Q: The target is a DUF397 domain-containing protein from Frankiaceae: MQQVPEYEEAPVYTDRQRRKPVLDGLSAVDLNWQHPAESNGAGGMCVEMAAVPGGIAIRDSSNPDVMLGCSAAEIDIFLRAVAGGEFNRFRLLADRA

The starting design is a 63-residue minibinder: SIFSRLFPGNPDAARLMERIAEHARRVWKAQGGSDDPEEFAPFLERFMRGVLRLAMQMAGVPQ

Predicted starting complex, target first:
Amino acid sequence: MQQVPEYEEAPVYTDRQRRKPVLDGLSAVDLNWQHPAESNGAGGMCVEMAAVPGGIAIRDSSNPDVMLGCSAAEIDIFLRAVAGGEFNRFRLLADRA
Amino acid sequence: SIFSRLFPGNPDAARLMERIAEHARRVWKAQGGSDDPEEFAPFLERFMRGVLRLAMQMAGVPQ
Repeated sequence: MQQVPEYEEAPVYTDRQRRKPVLDGLSAVDLNWQHPAESNGAGGMCVEMAAVPGGIAIRDSSNPDVMLGCSAAEIDIFLRAVAGGEFNRFRLLADRA
Repeated sequence: SIFSRLFPGNPDAARLMERIAEHARRVWKAQGGSDDPEEFAPFLERFMRGVLRLAMQMAGVPQ
């Protein structure tokens, strides 16, 4: 007996959900930065994310001034691809010509 | 891009992967990373894995 994954249906995204967040004017110290639990004592590079109006911000803890804003729709696309196993094929993606 | 080949029917996913890979390269270069693609590849894989795990954590999706 197999359960249906939560992300099986394709959602209809609103214009607001598709819009990239505006990071200008946000105070980084006021954001709630989260990191993967397994990085707690590692030191060095650690990916962090914080909720922002309109989506999330992504940074690396060693370089906090370099942030990427992702819309709510983009993050949902990630979760659906992960649930479908699509990211298991990414080992070849770092190749650049 | 290689991402377009991996997601031929999903251009939104391919575009997002390109944006994230560009961001990972900016981080890599900011910490003194080399231009050698073989050195960048494992960093990109670990970066992408971290992004995926954390997005799942923040959305409450079990791993």

Where do they meet?

A: Mainly along binder helices 2 and 3, which cover a hydrophobic surface including the target's Val47, Met49, Phe78, Val82 and Phe87. Nearby, binder Arg19 and Arg53 form salt bridges with target Glu74 and Glu38, respectively. All structures and outcomes here are computed, not measured.

Q: What does L6A do in helix 1?

A: It is predicted to be harmful. Leu6 grazes target Arg89 and Leu93, whereas alanine meets target Ile77 in a shifted pose. The shift also separates binder Val51 from target Val47, a possible cause.

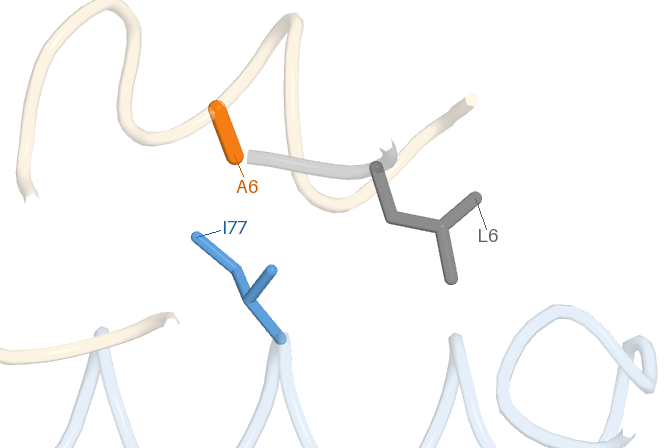
L6A near target Ile77, with the old binder overlaid on the new pose: old side chain gray, new orange, target residues blue. Throughout, dashed lines are the polar contacts of just the one model drawn; the text counts only contacts that most of the models share.

Q: And R25L in helix 2 with L44Q in helix 3?

A: Predicted binding is far weaker. Arg25 only brushes target Arg96, and Leu44 has no lasting target contact. The mutant cannot be placed reliably, so contacts offer no explanation.

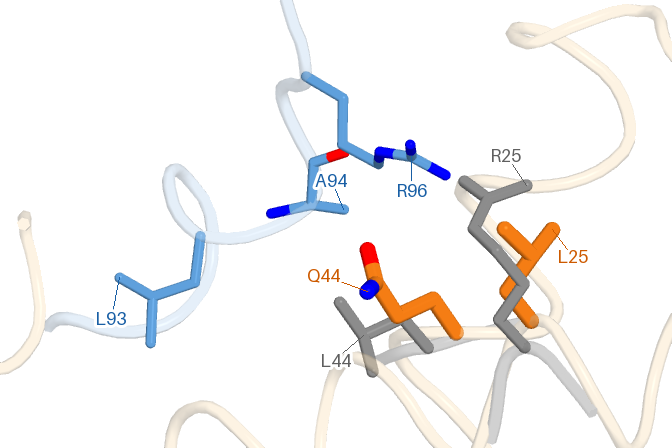
L44Q and R25L overlaid on the earlier pose, with target Leu93, Ala94 and Arg96.

Q: What about I2M in helix 1 with R49D in helix 3?

A: The pair is predicted to be helpful, giving the best design so far. Ile2 skims target Leu93, and neither new residue steadily touches the target. The gain may come from a changed pose, in which binder Leu6's backbone hydrogen-bonds to target Arg89 and binder Met56 reaches target Arg91.

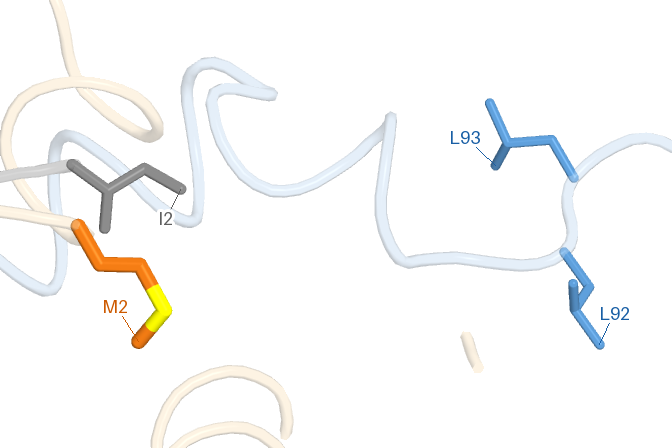
I2M with target Leu92 and Leu93.

Q: Building on that, D12E in helix 2 with M56R in helix 3?

A: Predicted binding is far stronger, and both edits carry forward. Glu12 retains contact with target Ile77 and, being longer, adds a salt bridge to Arg18. Arg56 lies against target Val82 and Arg91 as methionine does, and despite Arg91's like charge, hydrogen-bonds to the target backbone at Phe87. This mutant cannot divide the credit.

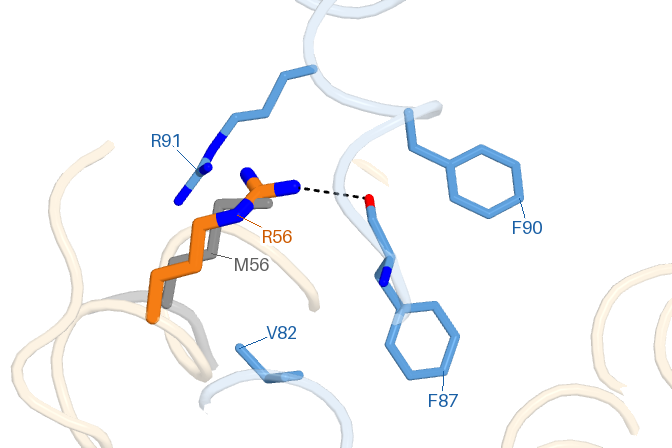
M56R with target Val82, Phe87, Phe90 and Arg91.

Q: How does L6Q fare with P62E in the tail?

A: Together they are predicted to be harmful. Gln6 still touches target Phe90 but lacks leucine's backbone hydrogen bond to Arg89. The binder's backbone bonds from positions 62 and 63 to target Arg91 also disappear. Either edit could be responsible.

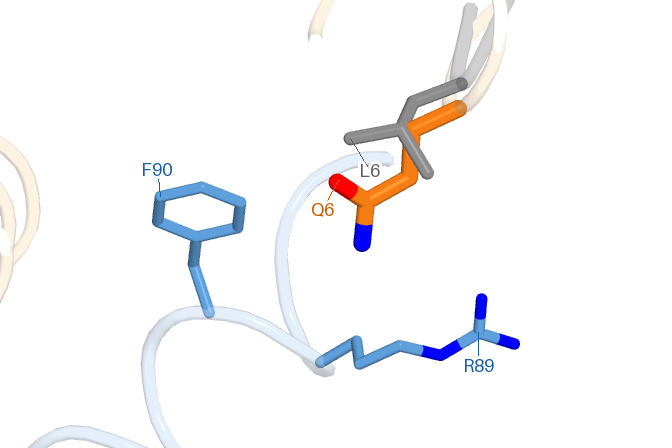
L6Q with target Arg89 and Phe90.

Q: M17S in helix 2 with L52Q in helix 3?

A: This mutant has much weaker predicted binding. Met17 and Leu52 both rest against target Phe78 and Phe87. Serine hardly reaches the aromatic cluster, while glutamine contacts target Val82 and Phe87 but leaves Phe78 and Phe90. Polar side chains probably cover these rings poorly.

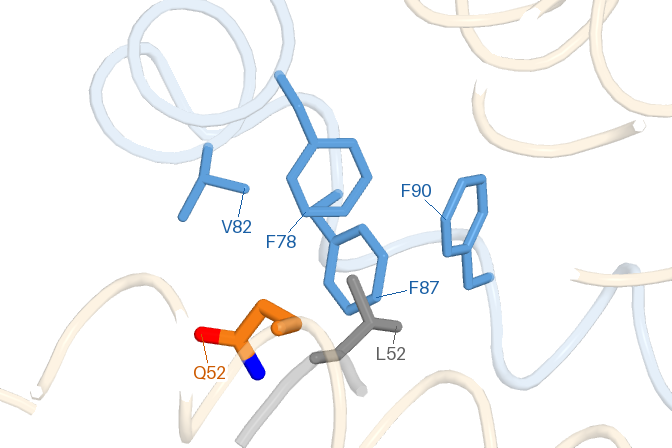
L52Q with target Phe78, Val82, Phe87 and Phe90.

Q: What of R46T in helix 3 with V61M in the tail?

A: Predicted binding weakens. Thr46 settles against target Met45, which arginine only grazes, and Met61 adds target Val82 to valine's contact with Ala83. Binder Arg56 loses its contact with that same Val82, so methionine may displace it.

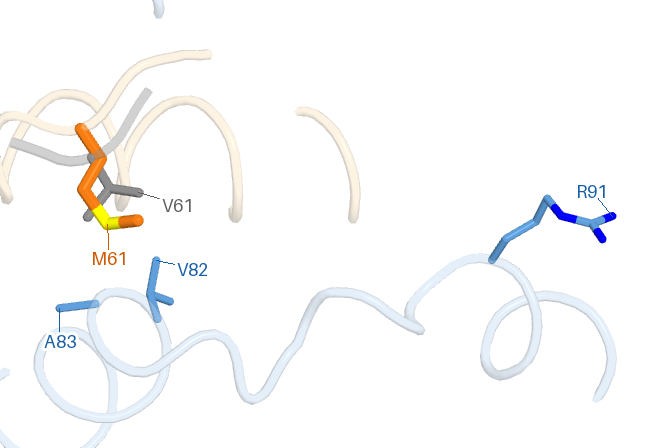
V61M with target Val82, Ala83 and Arg91.

Q: And R53N in helix 3?

A: The edit is predicted to be harmful. Arg53 leans on target Pro36, while asparagine makes no stable contact, probably because it is too short.

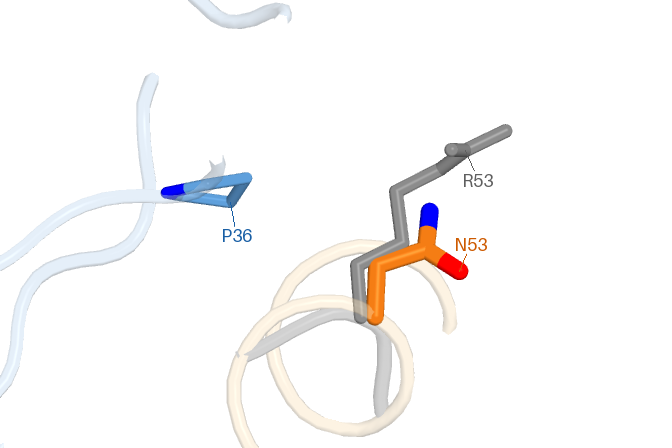
R53N with target Pro36.

Q: What happens with R56V?

A: Predicted binding becomes far weaker. Valine still touches target Val82 and Arg91 but cannot supply arginine's hydrogen bond to the Phe87 backbone. Binder Gln63 also loses its bond to target Arg91. Hydrophobic contact alone seems insufficient here.

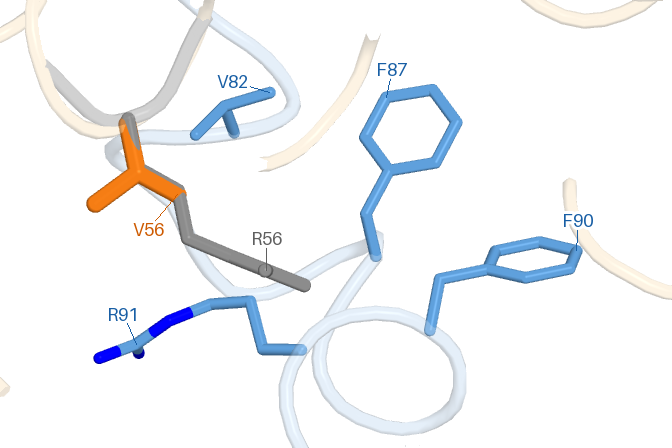
R56V with target Val82, Phe87, Phe90 and Arg91.

Q: Q57F in helix 3, together with V61A?

A: They are predicted to be very harmful. Gln57 hydrogen-bonds to the target backbone at His35 and Ala37, whereas phenylalanine, lacking a polar group, just lies against Gln34 and Pro36. Ala61 gives up valine's contact with target Ala83. Both losses may matter.

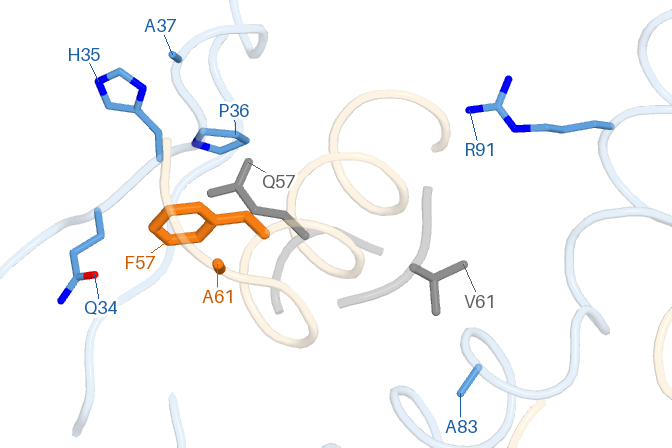
Q57F and V61A with target Gln34, His35, Pro36, Ala37 and Ala83.

Q: How about R53G?

A: Predicted binding is weaker. Glycine scarcely reaches target Pro36, where arginine rests. As with asparagine, lost reach is a plausible cause, and glycine may also loosen the helix.

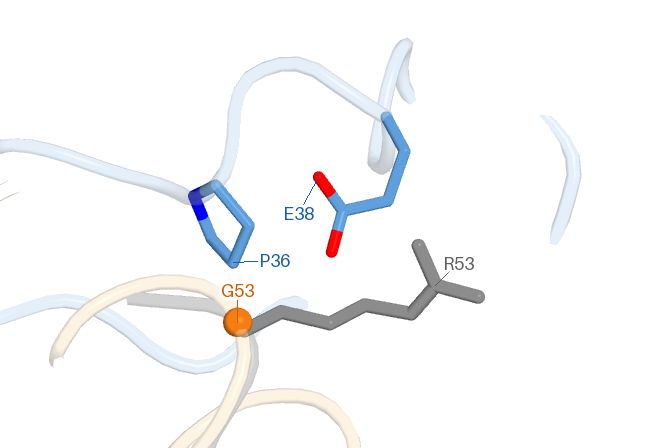
R53G with target Pro36 and Glu38.

Q: And M17I?

A: It is predicted to be harmless but no improvement, so Met17 stays. Both side chains contact target Phe78 and Phe87, suggesting that a similarly sized hydrophobic residue can do this job.

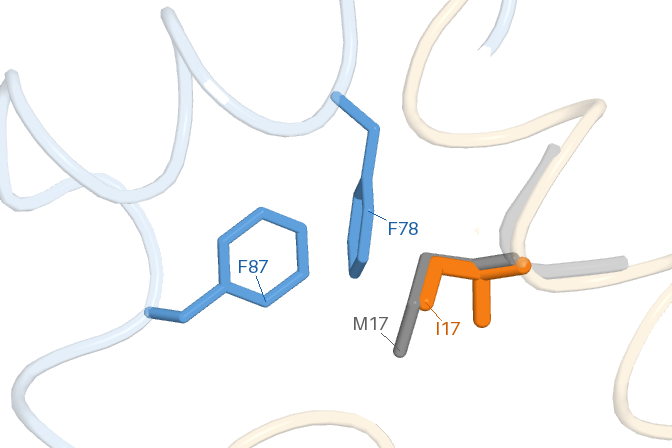
M17I with target Phe78 and Phe87.

Q: What do L54V and A55R do in helix 3?

A: They make predicted binding much weaker. Valine keeps most of leucine's partners, trading target Glu48 for Val47. Ala55 sits against target Phe78, while arginine extends among Met49, Ile56, Ile75 and Leu79. Burying a charge there is probably costly, though the edits are not separated.

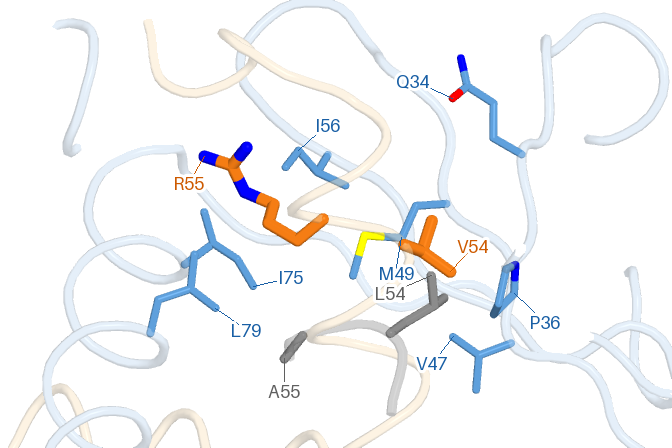
L54V and A55R with target Val47, Met49, Ile56, Ile75 and Leu79.

Q: Q57R with G60R in the tail?

A: This pair is predicted to be very harmful. Arg57 keeps glutamine's bond to the target backbone at His35 but not at Ala37. Neither residue at position 60 holds a target contact, yet binder Val61 and Pro62 let go of target Ala83 and Arg91. The tail may need glycine's flexibility.

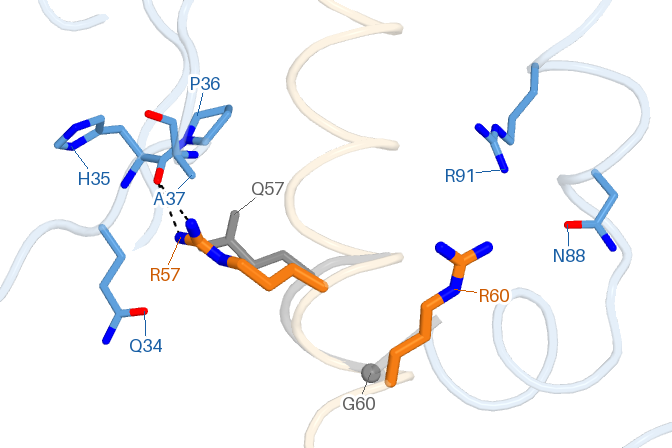
Q57R and G60R with target His35, Ala37, Asn88 and Arg91.

Q: What about A13L in helix 2?

A: Predicted binding is stronger, making this the best design so far. Alanine only skims target Ile77, Ala81 and Phe87, while leucine nestles against Phe78, Ala81 and Phe87. Filling that hydrophobic space apparently outweighs losing binder Asn10's hydrogen bond to target Glu86 and binder Leu52's contact with target Phe78.

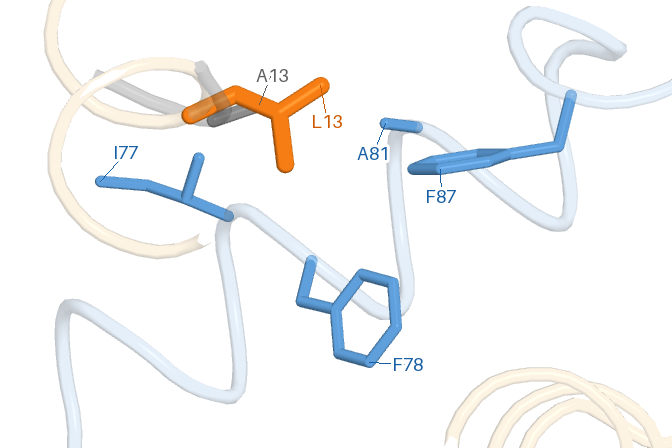
A13L with target Ile77, Phe78, Ala81 and Phe87.

Q: From there, Q63V at the binder's C-terminus?

A: It is predicted to be harmful. Gln63's backbone hydrogen-bonds to target Arg91, whereas valine merely brushes Glu38. Binder Pro62 loses its bond to target Arg91 too, suggesting that the side chain influences how the tail's backbone lies.

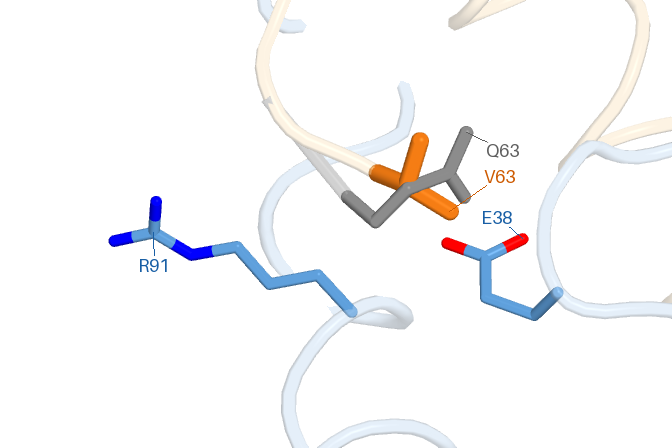
Q63V with target Glu38 and Arg91.

Q: N10Q, in the loop after helix 1, with V61A?

A: Far weaker binding is predicted. Asn10 grazes target Ile77 and Ala81, and glutamine gains a hydrogen bond to Glu86. However, Ala61 loses valine's light touch on target Val82 and Ala83, and the tail's bonds to Arg91 vanish. Both mutants containing V61A fare badly, but neither isolates it.

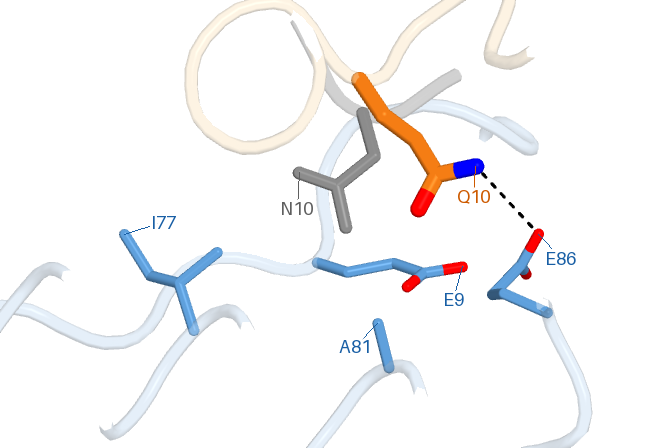
N10Q with target Glu9, Ile77, Ala81 and Glu86.

Q: And L54Y with R56E?

A: The combination is predicted to be harmful. Tyr54 keeps most of leucine's contacts, losing target Val47 but bonding to the Gln34 backbone. Glu56 replaces a like-charge pairing with a salt bridge to target Arg91, yet loses the bond to Phe87's backbone. As R56V also suggests, that bond may be important, although tyrosine could share the blame.

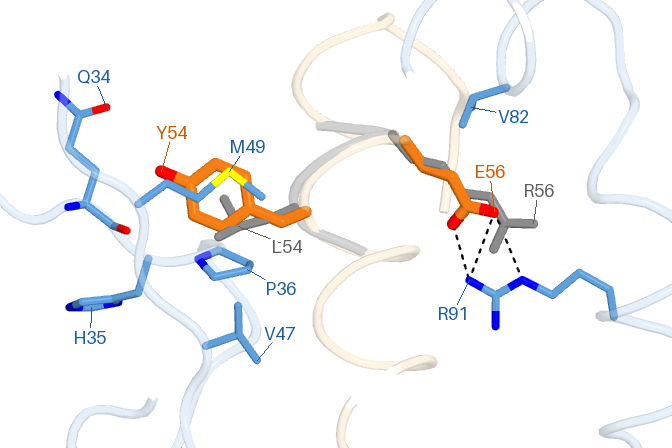
L54Y and R56E with target Gln34, Val47, Met49, Val82 and Arg91.

Q: Which design is best overall?

A: The one carrying I2M, D12E, A13L, R49D and M56R, with far stronger predicted binding than the start: SMFSRLFPGNPELARLMERIAEHARRVWKAQGGSDDPEEFAPFLERFMDGVLRLARQMAGVPQ

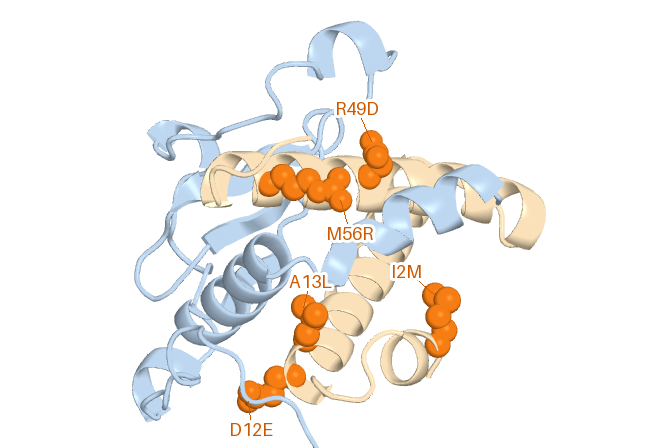
The final complex, with the target pale blue, the binder pale orange and side chains that differ from the start as orange spheres.

Q: What does this target want from a binder?

A: The predictions favor hydrophobic side chains over target Phe78 and Phe87: leucine at binder position 13, methionine or isoleucine at 17 and, judging from paired edits, leucine at 52 and a small residue at 55. Binder Leu54 covers the neighboring surface around target Pro36 and Met49.

Around that core, they favor long polar side chains: Arg56 and Gln57 to hydrogen-bond with the target backbone, and Arg53 to reach target Pro36 and Glu38. Binder Arg19 retains its salt bridge to target Glu74, though no edit tests it. They also favor the original tail, Gly60 to Gln63, whose backbone holds target Arg91.

They disfavor polar or charged residues in the hydrophobic patch, shorter side chains at 53 and 56, and new contacts gained at the expense of the hydrogen bonds to target Ala37, Phe87 and Arg91.